Side-chain swaps in a minibinder against a Gilliamella DNA alkylation repair protein

Target sequence: MREKIRKELEIIAEENYRIFAAKLIPNIDNFLGVRLPKLRKIAKKIVQLDYEYYLAMDNHLYFEEVMLQGMIIGEIKLPWTERSRYVKQFISKIDNWSVC

Starting binder: DFESDLEVPENVEEANIAVLELGERDGVVTLFVFVVVKDKNGEVYDGMQFARVKKEKLPEFIKKLEEKYGGKAQLPH

In silico complex, binder last:
Amino acid sequence: MREKIRKELEIIAEENYRIFAAKLIPNIDNFLGVRLPKLRKIAKKIVQLDYEYYLAMDNHLYFEEVMLQGMIIGEIKLPWTERSRYVKQFISKIDNWSVC
Amino acid sequence: DFESDLEVPENVEEANIAVLELGERDGVVTLFVFVVVKDKNGEVYDGMQFARVKKEKLPEFIKKLEEKYGGKAQLPH
């Protein structure tokens, strides 16, 4: 699942958007340039297929993979208290990303 | 420009807010904002946006964000 999603992200990425981001965010090495609406569509597909499997993987090569995890958390139908726990776990996972 | 994918209802009951600093250039910080909100009907919404904020204005931006959604922003290190 992870490799298929990564290949799709690489295919739909826009070089001009990547270059724009690189000019504004120094040290952003792992941004592909996938626009948010396209990411949202992928997140919805993952929710319908196997979101637990995707969330259990270490998906952080690209920043877009981190964004997908956040979008998945918002799209799944869970009780609010469980969703809040996922959000806190998500924030903990991205802490290492923000340092780099 | 960076995009926004953030639709937030007016009747927010509770919110989880995450703010990630992506980088700084020329005194301007680029942020990634993630919110998950529950309205008073129990409906859940999420949103993501990028924001560019002058470094000295960052505390004010965070405060306004917290006031808008009625929650505390969580900032990873």
């Amino acid at each position: 699942m992870r490799e298929k999603i990564r290949k799709e992200l690489e295919i739909i990425a826009e070089e001009n958007y990547r270059i724009f981001a690189a000019k504004l965010i120094p040290n952003i090495d792992n941004f592909l340039g996938v626009r948010l609406p396209k990411l949202r569509k992928i997140a919805k597909k993952i929710v319908q297929l196997d979101y637990e499997y995707y969330l259990a993987m270490d998906n952080h090569l690209y920043f877009e993979e981190v964004m997908l995890q956040g979008m998945i958390i918002g799209e799944i139908k869970l009780p609010w208290t469980e969703r809040s726990r996922y959000v806190k776990q998500f924030i903990s996972k991205i802490d290492n990303w923000s340092v780099c | 420009d960076f995009e926004s994918d953030l639709e937030v209802p007016e009747n927010v009951e509770e919110a989880n807010i995450a703010v990630l600093e992506l980088g700084e250039r020329d005194g301007v910080v680029t942020l990634f904002v993630f919110v998950v909100v529950k309205d008073k009907n129990g409906e859940v919404y999420d949103g993501m946006q990028f924001a560019r904020v002058k470094k000295e204005k960052l505390p004010e931006f965070i405060k306004k964000l917290e006031e808008k959604y009625g929650g505390k922003a969580q900032l990873p290190h």

All structures and binding effects came from computational prediction, and none was measured.

1. The first variant changed binder glutamate 14 to glutamine and glutamate 21 to methionine. Glu14 had hydrogen-bonded to target Trp80, while Glu21 had grazed target Ser98. When the swaps were modeled, the complex was about as stable, and the starting design remained the incumbent. Gln14 kept the hydrogen bond, suggesting it needed no charge. Met21 made backbone hydrogen bonds to target Ser98 and Val99 without evident benefit.

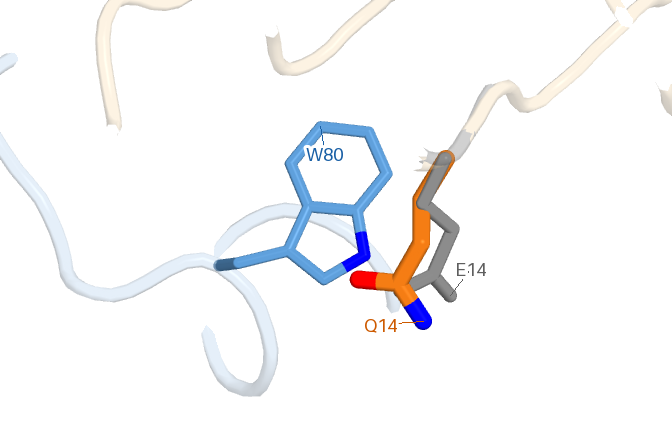
Glutamate 14 to glutamine is shown beside target Trp80, with the old side chain gray, the new one orange and the target blue. Only one of the repeated predictions is pictured each time, with dashes for its possible hydrogen bonds; the text goes by what most predictions agree on, which may be fewer bonds.

2. Binder arginine 25 went to lysine and methionine 48 to isoleucine. Arg25 had bonded to the target's Lys23 backbone, and Met48 had covered its Met67, Gly70 and Met71. The predicted consequence was roughly preserved binding, and neither swap was kept. Lys25 met target Pro26, while Ile48 traded target Gly70 for Leu36, perhaps an even exchange.

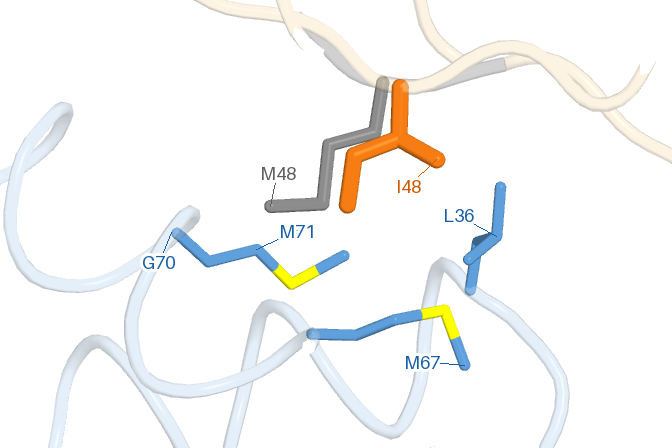
Methionine 48 to isoleucine is shown with target Leu36, Met67, Gly70 and Met71.

3. Binder lysine 38 went to valine and arginine 52 to phenylalanine. The originals had rested on target Trp80 and Leu24, respectively. The pair was worth a look because it impaired predicted binding, and the incumbent stayed. Neither new residue could be placed reliably, so contacts offered no explanation.

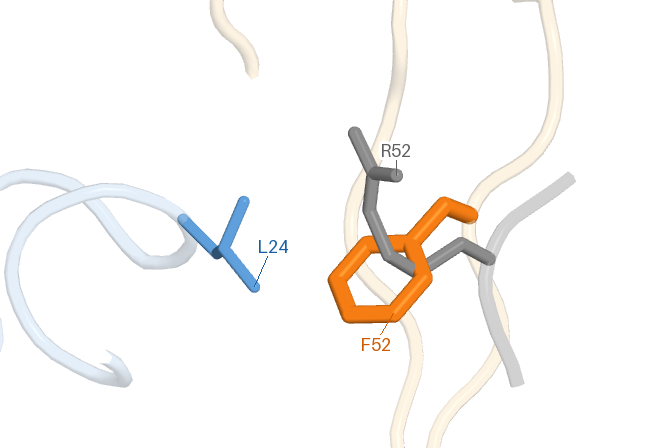
Arginine 52 to phenylalanine is shown with target Leu24.

4. Binder valine 44, against target Trp80 and Arg83, went to tryptophan, and arginine 52, against target Leu24, to histidine. With these swaps, the binder was expected to bind less tightly, so both were dropped. The contacts persisted, and His52 added a hydrogen bond to the Leu24 backbone. Tryptophan's bulk or the lost charge may have been responsible.

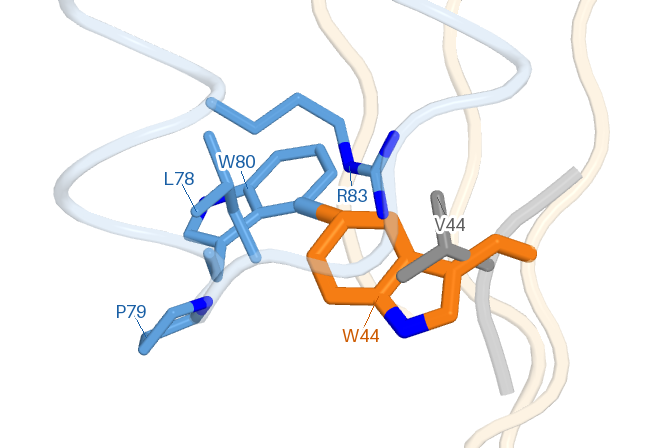
Valine 44 to tryptophan is shown with target Leu78, Pro79, Trp80 and Arg83.

5. Binder proline 76, which lay against target Ile91, Ile94 and Asp95, went to phenylalanine. The variant's predicted binding paralleled the incumbent's, and it was set aside. Phe76 reached the same residues, but contacts elsewhere lapsed, including binder Ala18 with target Ile91, possibly offsetting the larger ring.

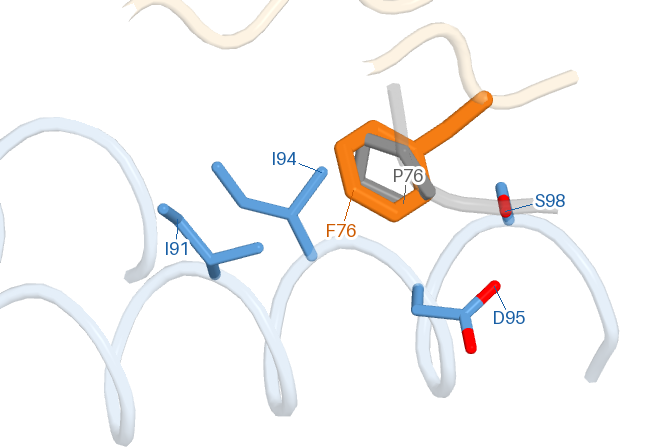
Proline 76 to phenylalanine is shown with target Ile91, Ile94 and Asp95.

6. Binder proline 76, on that same patch, next went to alanine. The predicted affinity was essentially unaltered, and proline stayed. Ala76 touched only target Asp95, suggesting that proline's contacts with the isoleucines had contributed little.

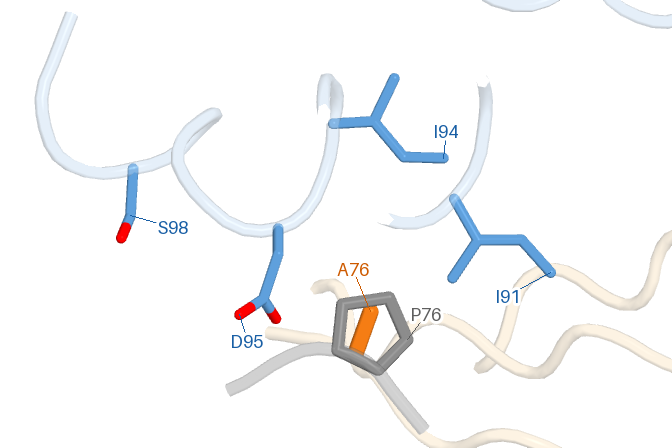
Proline 76 to alanine is shown with target Ile91, Ile94 and Asp95.

7. Binder lysine 38, on target Trp80, went to arginine, and proline 76, on target Ile91, Ile94 and Asp95, to leucine. When this pair was modeled, the complex was stabilized, and the variant became the incumbent. Both positions kept their partners. Arginine may have lain better against the indole ring, or leucine may have fitted the isoleucines better, but neither was tested alone.

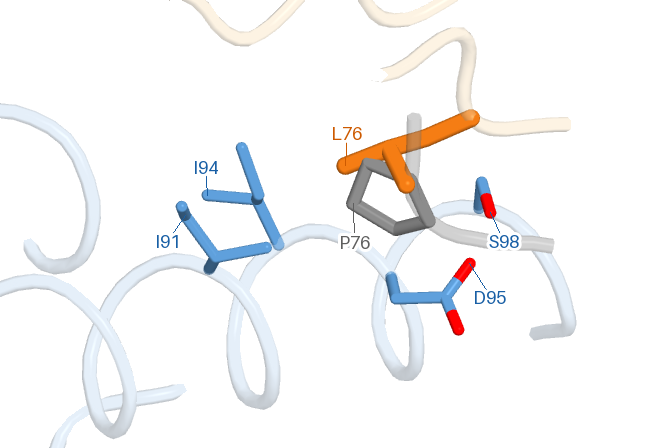
Proline 76 to leucine is shown with target Ile91, Ile94 and Asp95.

8. Binder leucine 20 went to lysine and aspartate 46 to glutamine. Leu20 had touched target Phe63 and Ser98, while Asp46 had salt-bridged target Arg40 and touched its Gly74. The predicted consequence was strengthened binding, and both swaps were carried forward. Lys20 hydrogen-bonded to the target backbone at Ile94, Asp95 and Trp97, Gln46 hydrogen-bonded to Arg40, and binder Phe32 shifted onto target Ile94 and Trp97. Lysine's amine plausibly suited carbonyls exposed at a helix end, though its share was not isolated.

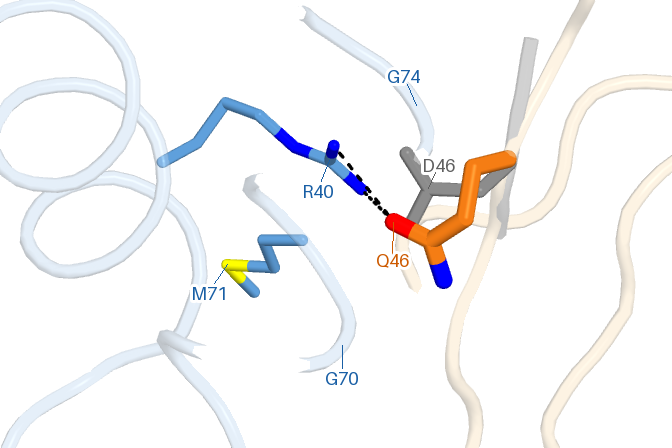
Aspartate 46 to glutamine is shown with target Arg40, Gly70, Met71 and Gly74.

9. Binder phenylalanine 34, which spanned target Gly70 and Phe90, went to leucine. The swap was notable for impairing predicted binding and was discarded. Leu34 reached only Phe90, and binder Phe32 lost target Ile94. The ring probably filled the space over the glycine, which has no side chain.

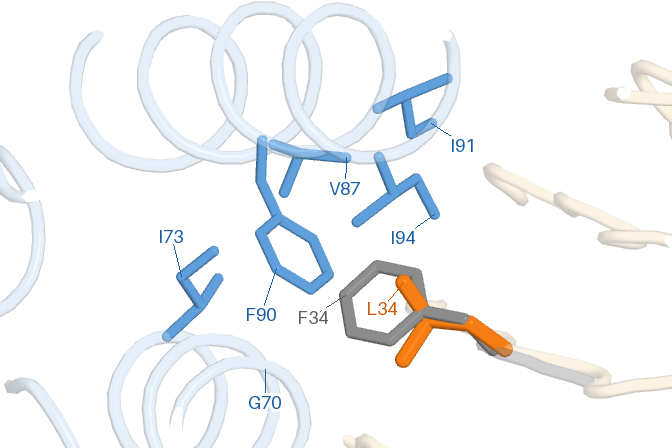
Phenylalanine 34 to leucine is shown with target Gly70, Phe90 and Ile94.

10. Binder aspartate 1, which only brushed target Phe20 and Arg35, went to asparagine. With this swap, the binder was expected to bind more tightly, and it became the incumbent. Asn1 was just as peripheral, so the contacts did not explain the gain.

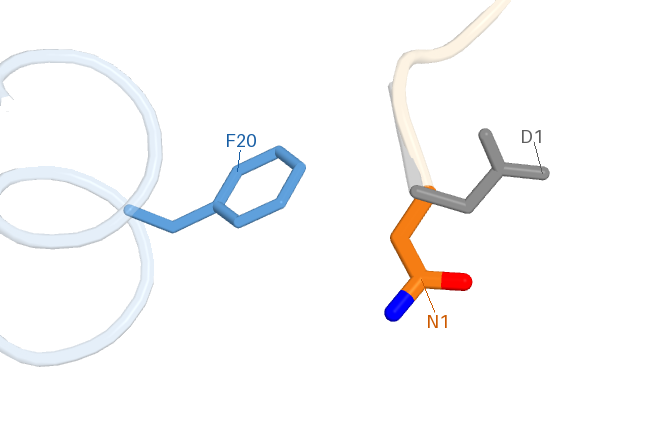
Aspartate 1 to asparagine is shown with target Phe20.

11. Binder glutamate 3 went to aspartate. Glu3 had lain along target Arg35 and Leu36, bonding to the latter's backbone. The variant underperformed the incumbent in predicted binding and was dropped. Asp3 kept those contacts and even salt-bridged Arg35, leaving the loss unexplained, unless the shorter side chain strained the fit.

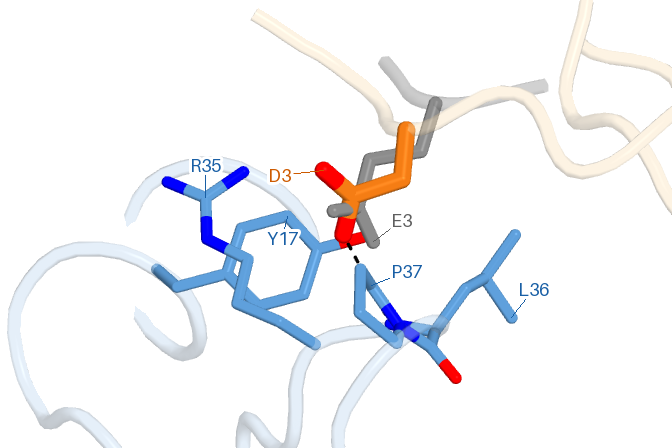
Glutamate 3 to aspartate is shown with target Tyr17, Arg35 and Leu36.

12. Binder arginine 38, on target Trp80, went to proline, and glutamine 46, bonded to target Arg40, to methionine. The predicted consequence was greatly weakened binding, so the incumbent stood. Pro38 still touched Trp80, but binder Glu14 lost its bond there. Met46 lay on target Gly70, Met71 and Gly74 without engaging Arg40. Lost hydrogen bonds or proline's distortion of a strand could have been the cause.

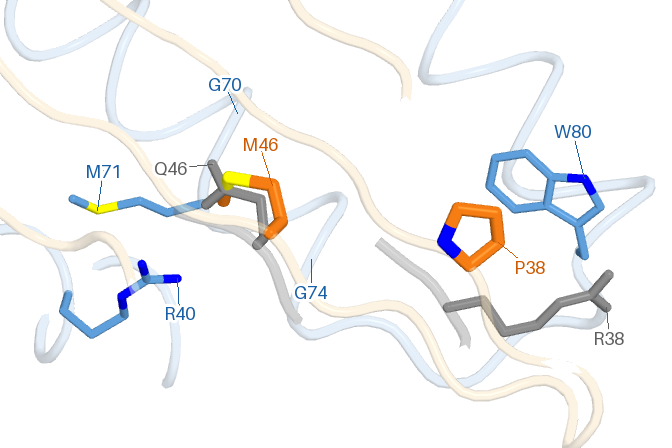
Glutamine 46 to methionine and arginine 38 to proline are shown with target Arg40, Gly74 and Trp80.

13. Binder arginine 25, bonded to the target's Lys23 backbone, went to lysine, and lysine 72, with no lasting target contact, to proline. When these were modeled, the complex was stabilized, and both were kept. Lys25 retained the bond and added target Pro26, while Pro72 made no consistent contact. Since Lys25 had brought no net gain in variant 2, loop stiffening by proline may have helped, but neither swap was isolated.

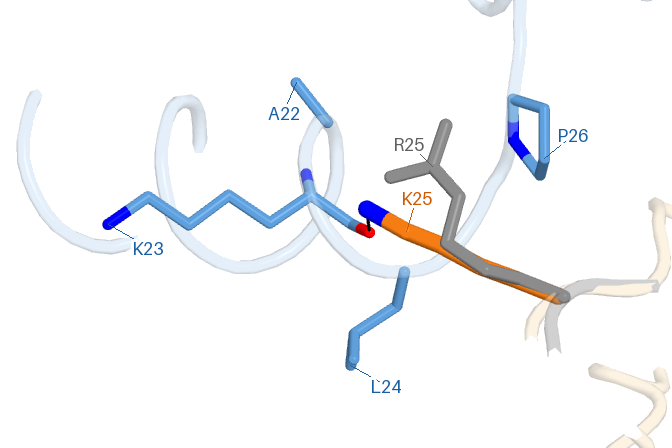
Arginine 25 to lysine is shown with target Lys23, Leu24 and Pro26.

14. Binder alanine 18, on target Ile91, went to valine, and phenylalanine 34, on target Gly70 and Phe90, to isoleucine. The predicted consequence was much weaker binding, and both were rejected. Val18 kept Ile91, but Ile34 lost Gly70, and binder Phe32 again lost target Ile94. The echo of variant 9 implicated the missing ring, though valine may have contributed.

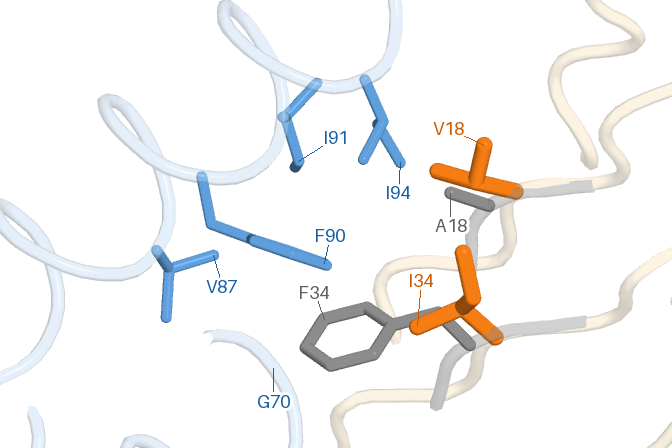
Phenylalanine 34 to isoleucine and alanine 18 to valine are shown with target Gly70, Phe90 and Ile91.

15. Binder asparagine 16, on target Val87, went to threonine, and leucine 76, on target Ile91, Ile94 and Asp95, to isoleucine. The pair merited attention because it severely impaired predicted binding, and it was dropped. Thr16 kept Val87, whereas Ile76 lost Ile91. Alanine had lost that contact harmlessly in an earlier background, so branching near the backbone, at either position, may have mattered more.

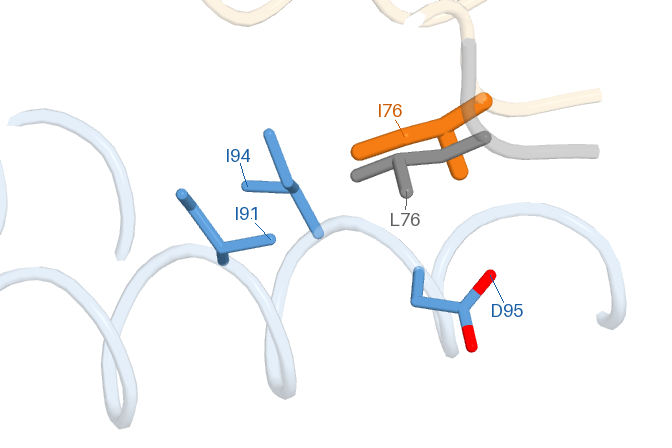
Leucine 76 to isoleucine is shown with target Ile91, Ile94 and Asp95.

16. Binder glutamate 14, bonded to target Trp80, went to leucine, and leucine 22, on target Ile25 and Phe63, to glutamine. With these swaps, the binder was expected to bind far less tightly, and neither was kept. Leu14 touched Trp80 without a hydrogen bond, and Gln22 left its partners for target Val99. Either residue's polarity may have been mismatched to its site.

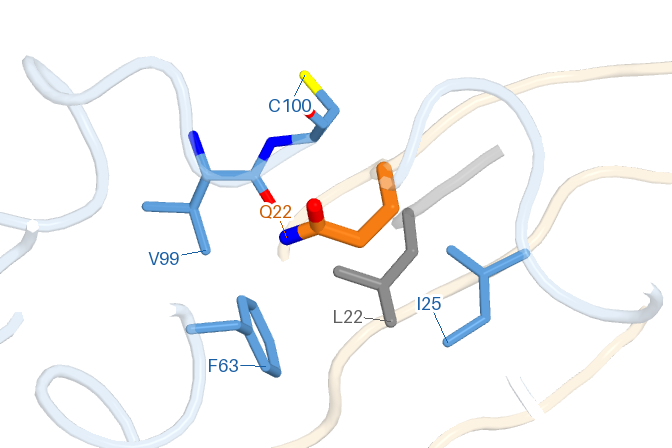
Leucine 22 to glutamine is shown with target Ile25, Phe63 and Val99.

17. Binder glutamine 46, bonded to target Arg40, went to glutamate, and methionine 48, on target Met67, Gly70 and Met71, to glutamine. The variant's predicted binding fell short of the incumbent's, and it was discarded. Glu46 salt-bridged Arg40, while Gln48 bonded to the Met67 backbone but lost Gly70. Burying polar groups beside the target's methionines may have cost more than the new bonds returned.

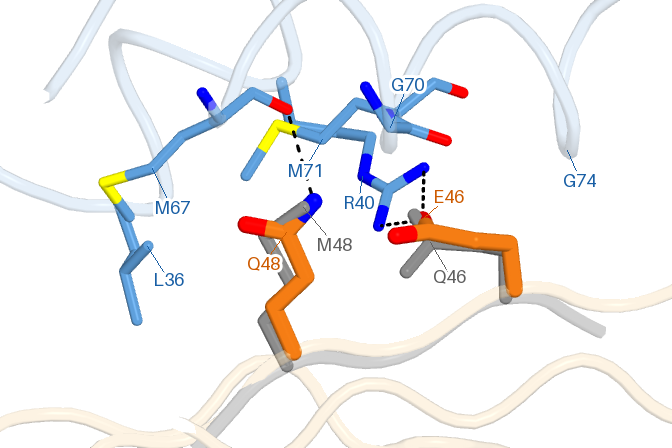
Glutamine 46 to glutamate and methionine 48 to glutamine are shown with target Arg40, Met67, Gly70 and Met71.

18. Binder arginine 38, on target Trp80, and histidine 77, which skimmed target Asp95, both went to phenylalanine. The predicted affinity was badly compromised, and the incumbent stayed. The rings kept those contacts, but hydrogen bonds from binder Glu3 and Lys25 to target Tyr17 and Lys23 disappeared. A shift in the binder's seating was possible, though local contacts gave no reason for it.

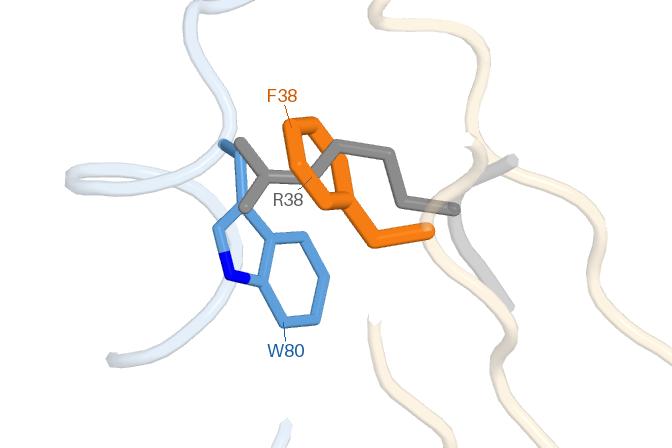
Arginine 38 to phenylalanine is shown with target Trp80.

The best design was variant 13, carrying Asn1, Lys20, Lys25, Arg38, Gln46, Pro72 and Leu76. It was predicted to bind far better than the start, with a confidently modeled interface.

Final binder: NFESDLEVPENVEEANIAVKELGEKDGVVTLFVFVVVRDKNGEVYQGMQFARVKKEKLPEFIKKLEEKYGGPAQLLH

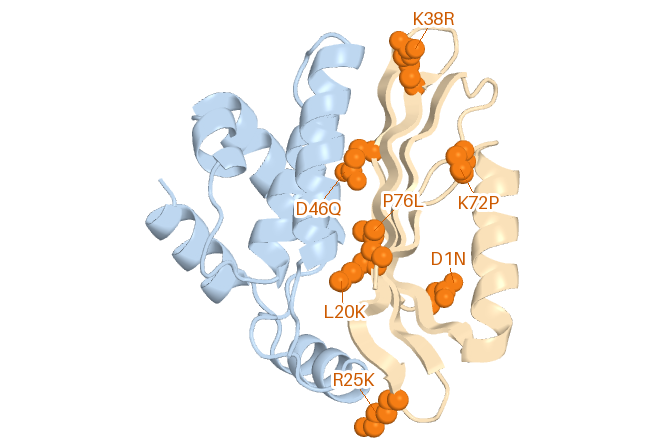
The final complex is shown with the target pale blue, the binder pale orange and the changed side chains as orange spheres.

The predictions favored a binder sheet with a hydrophobic center: aromatic Phe34 over target Gly70 and Phe90, Met48 on target Met67 and Met71, Leu22 on target Ile25 and Phe63, and Leu76 on target Ile91 and Ile94. Binder Phe2, Phe32 and Phe50 added packing but were never varied. Around this center, the favored design used polar side chains: Lys20 for the target backbone near Ile94, Gln46 for target Arg40, Glu3 for target Tyr17 and the Leu36 backbone, and Glu14 with Arg38 for target Trp80.

Single swaps in the binder favored asparagine over aspartate at position 1 and argued against shortening Glu3 or removing the ring at 34. Paired swaps argued, less certainly, against losing the positive residues at 38 and 52, polar residues at 22 and 48, methionine at 46, tryptophan at 44, and branching near the backbone at 16, 18 or 76. An added salt bridge was not enough to improve predicted binding.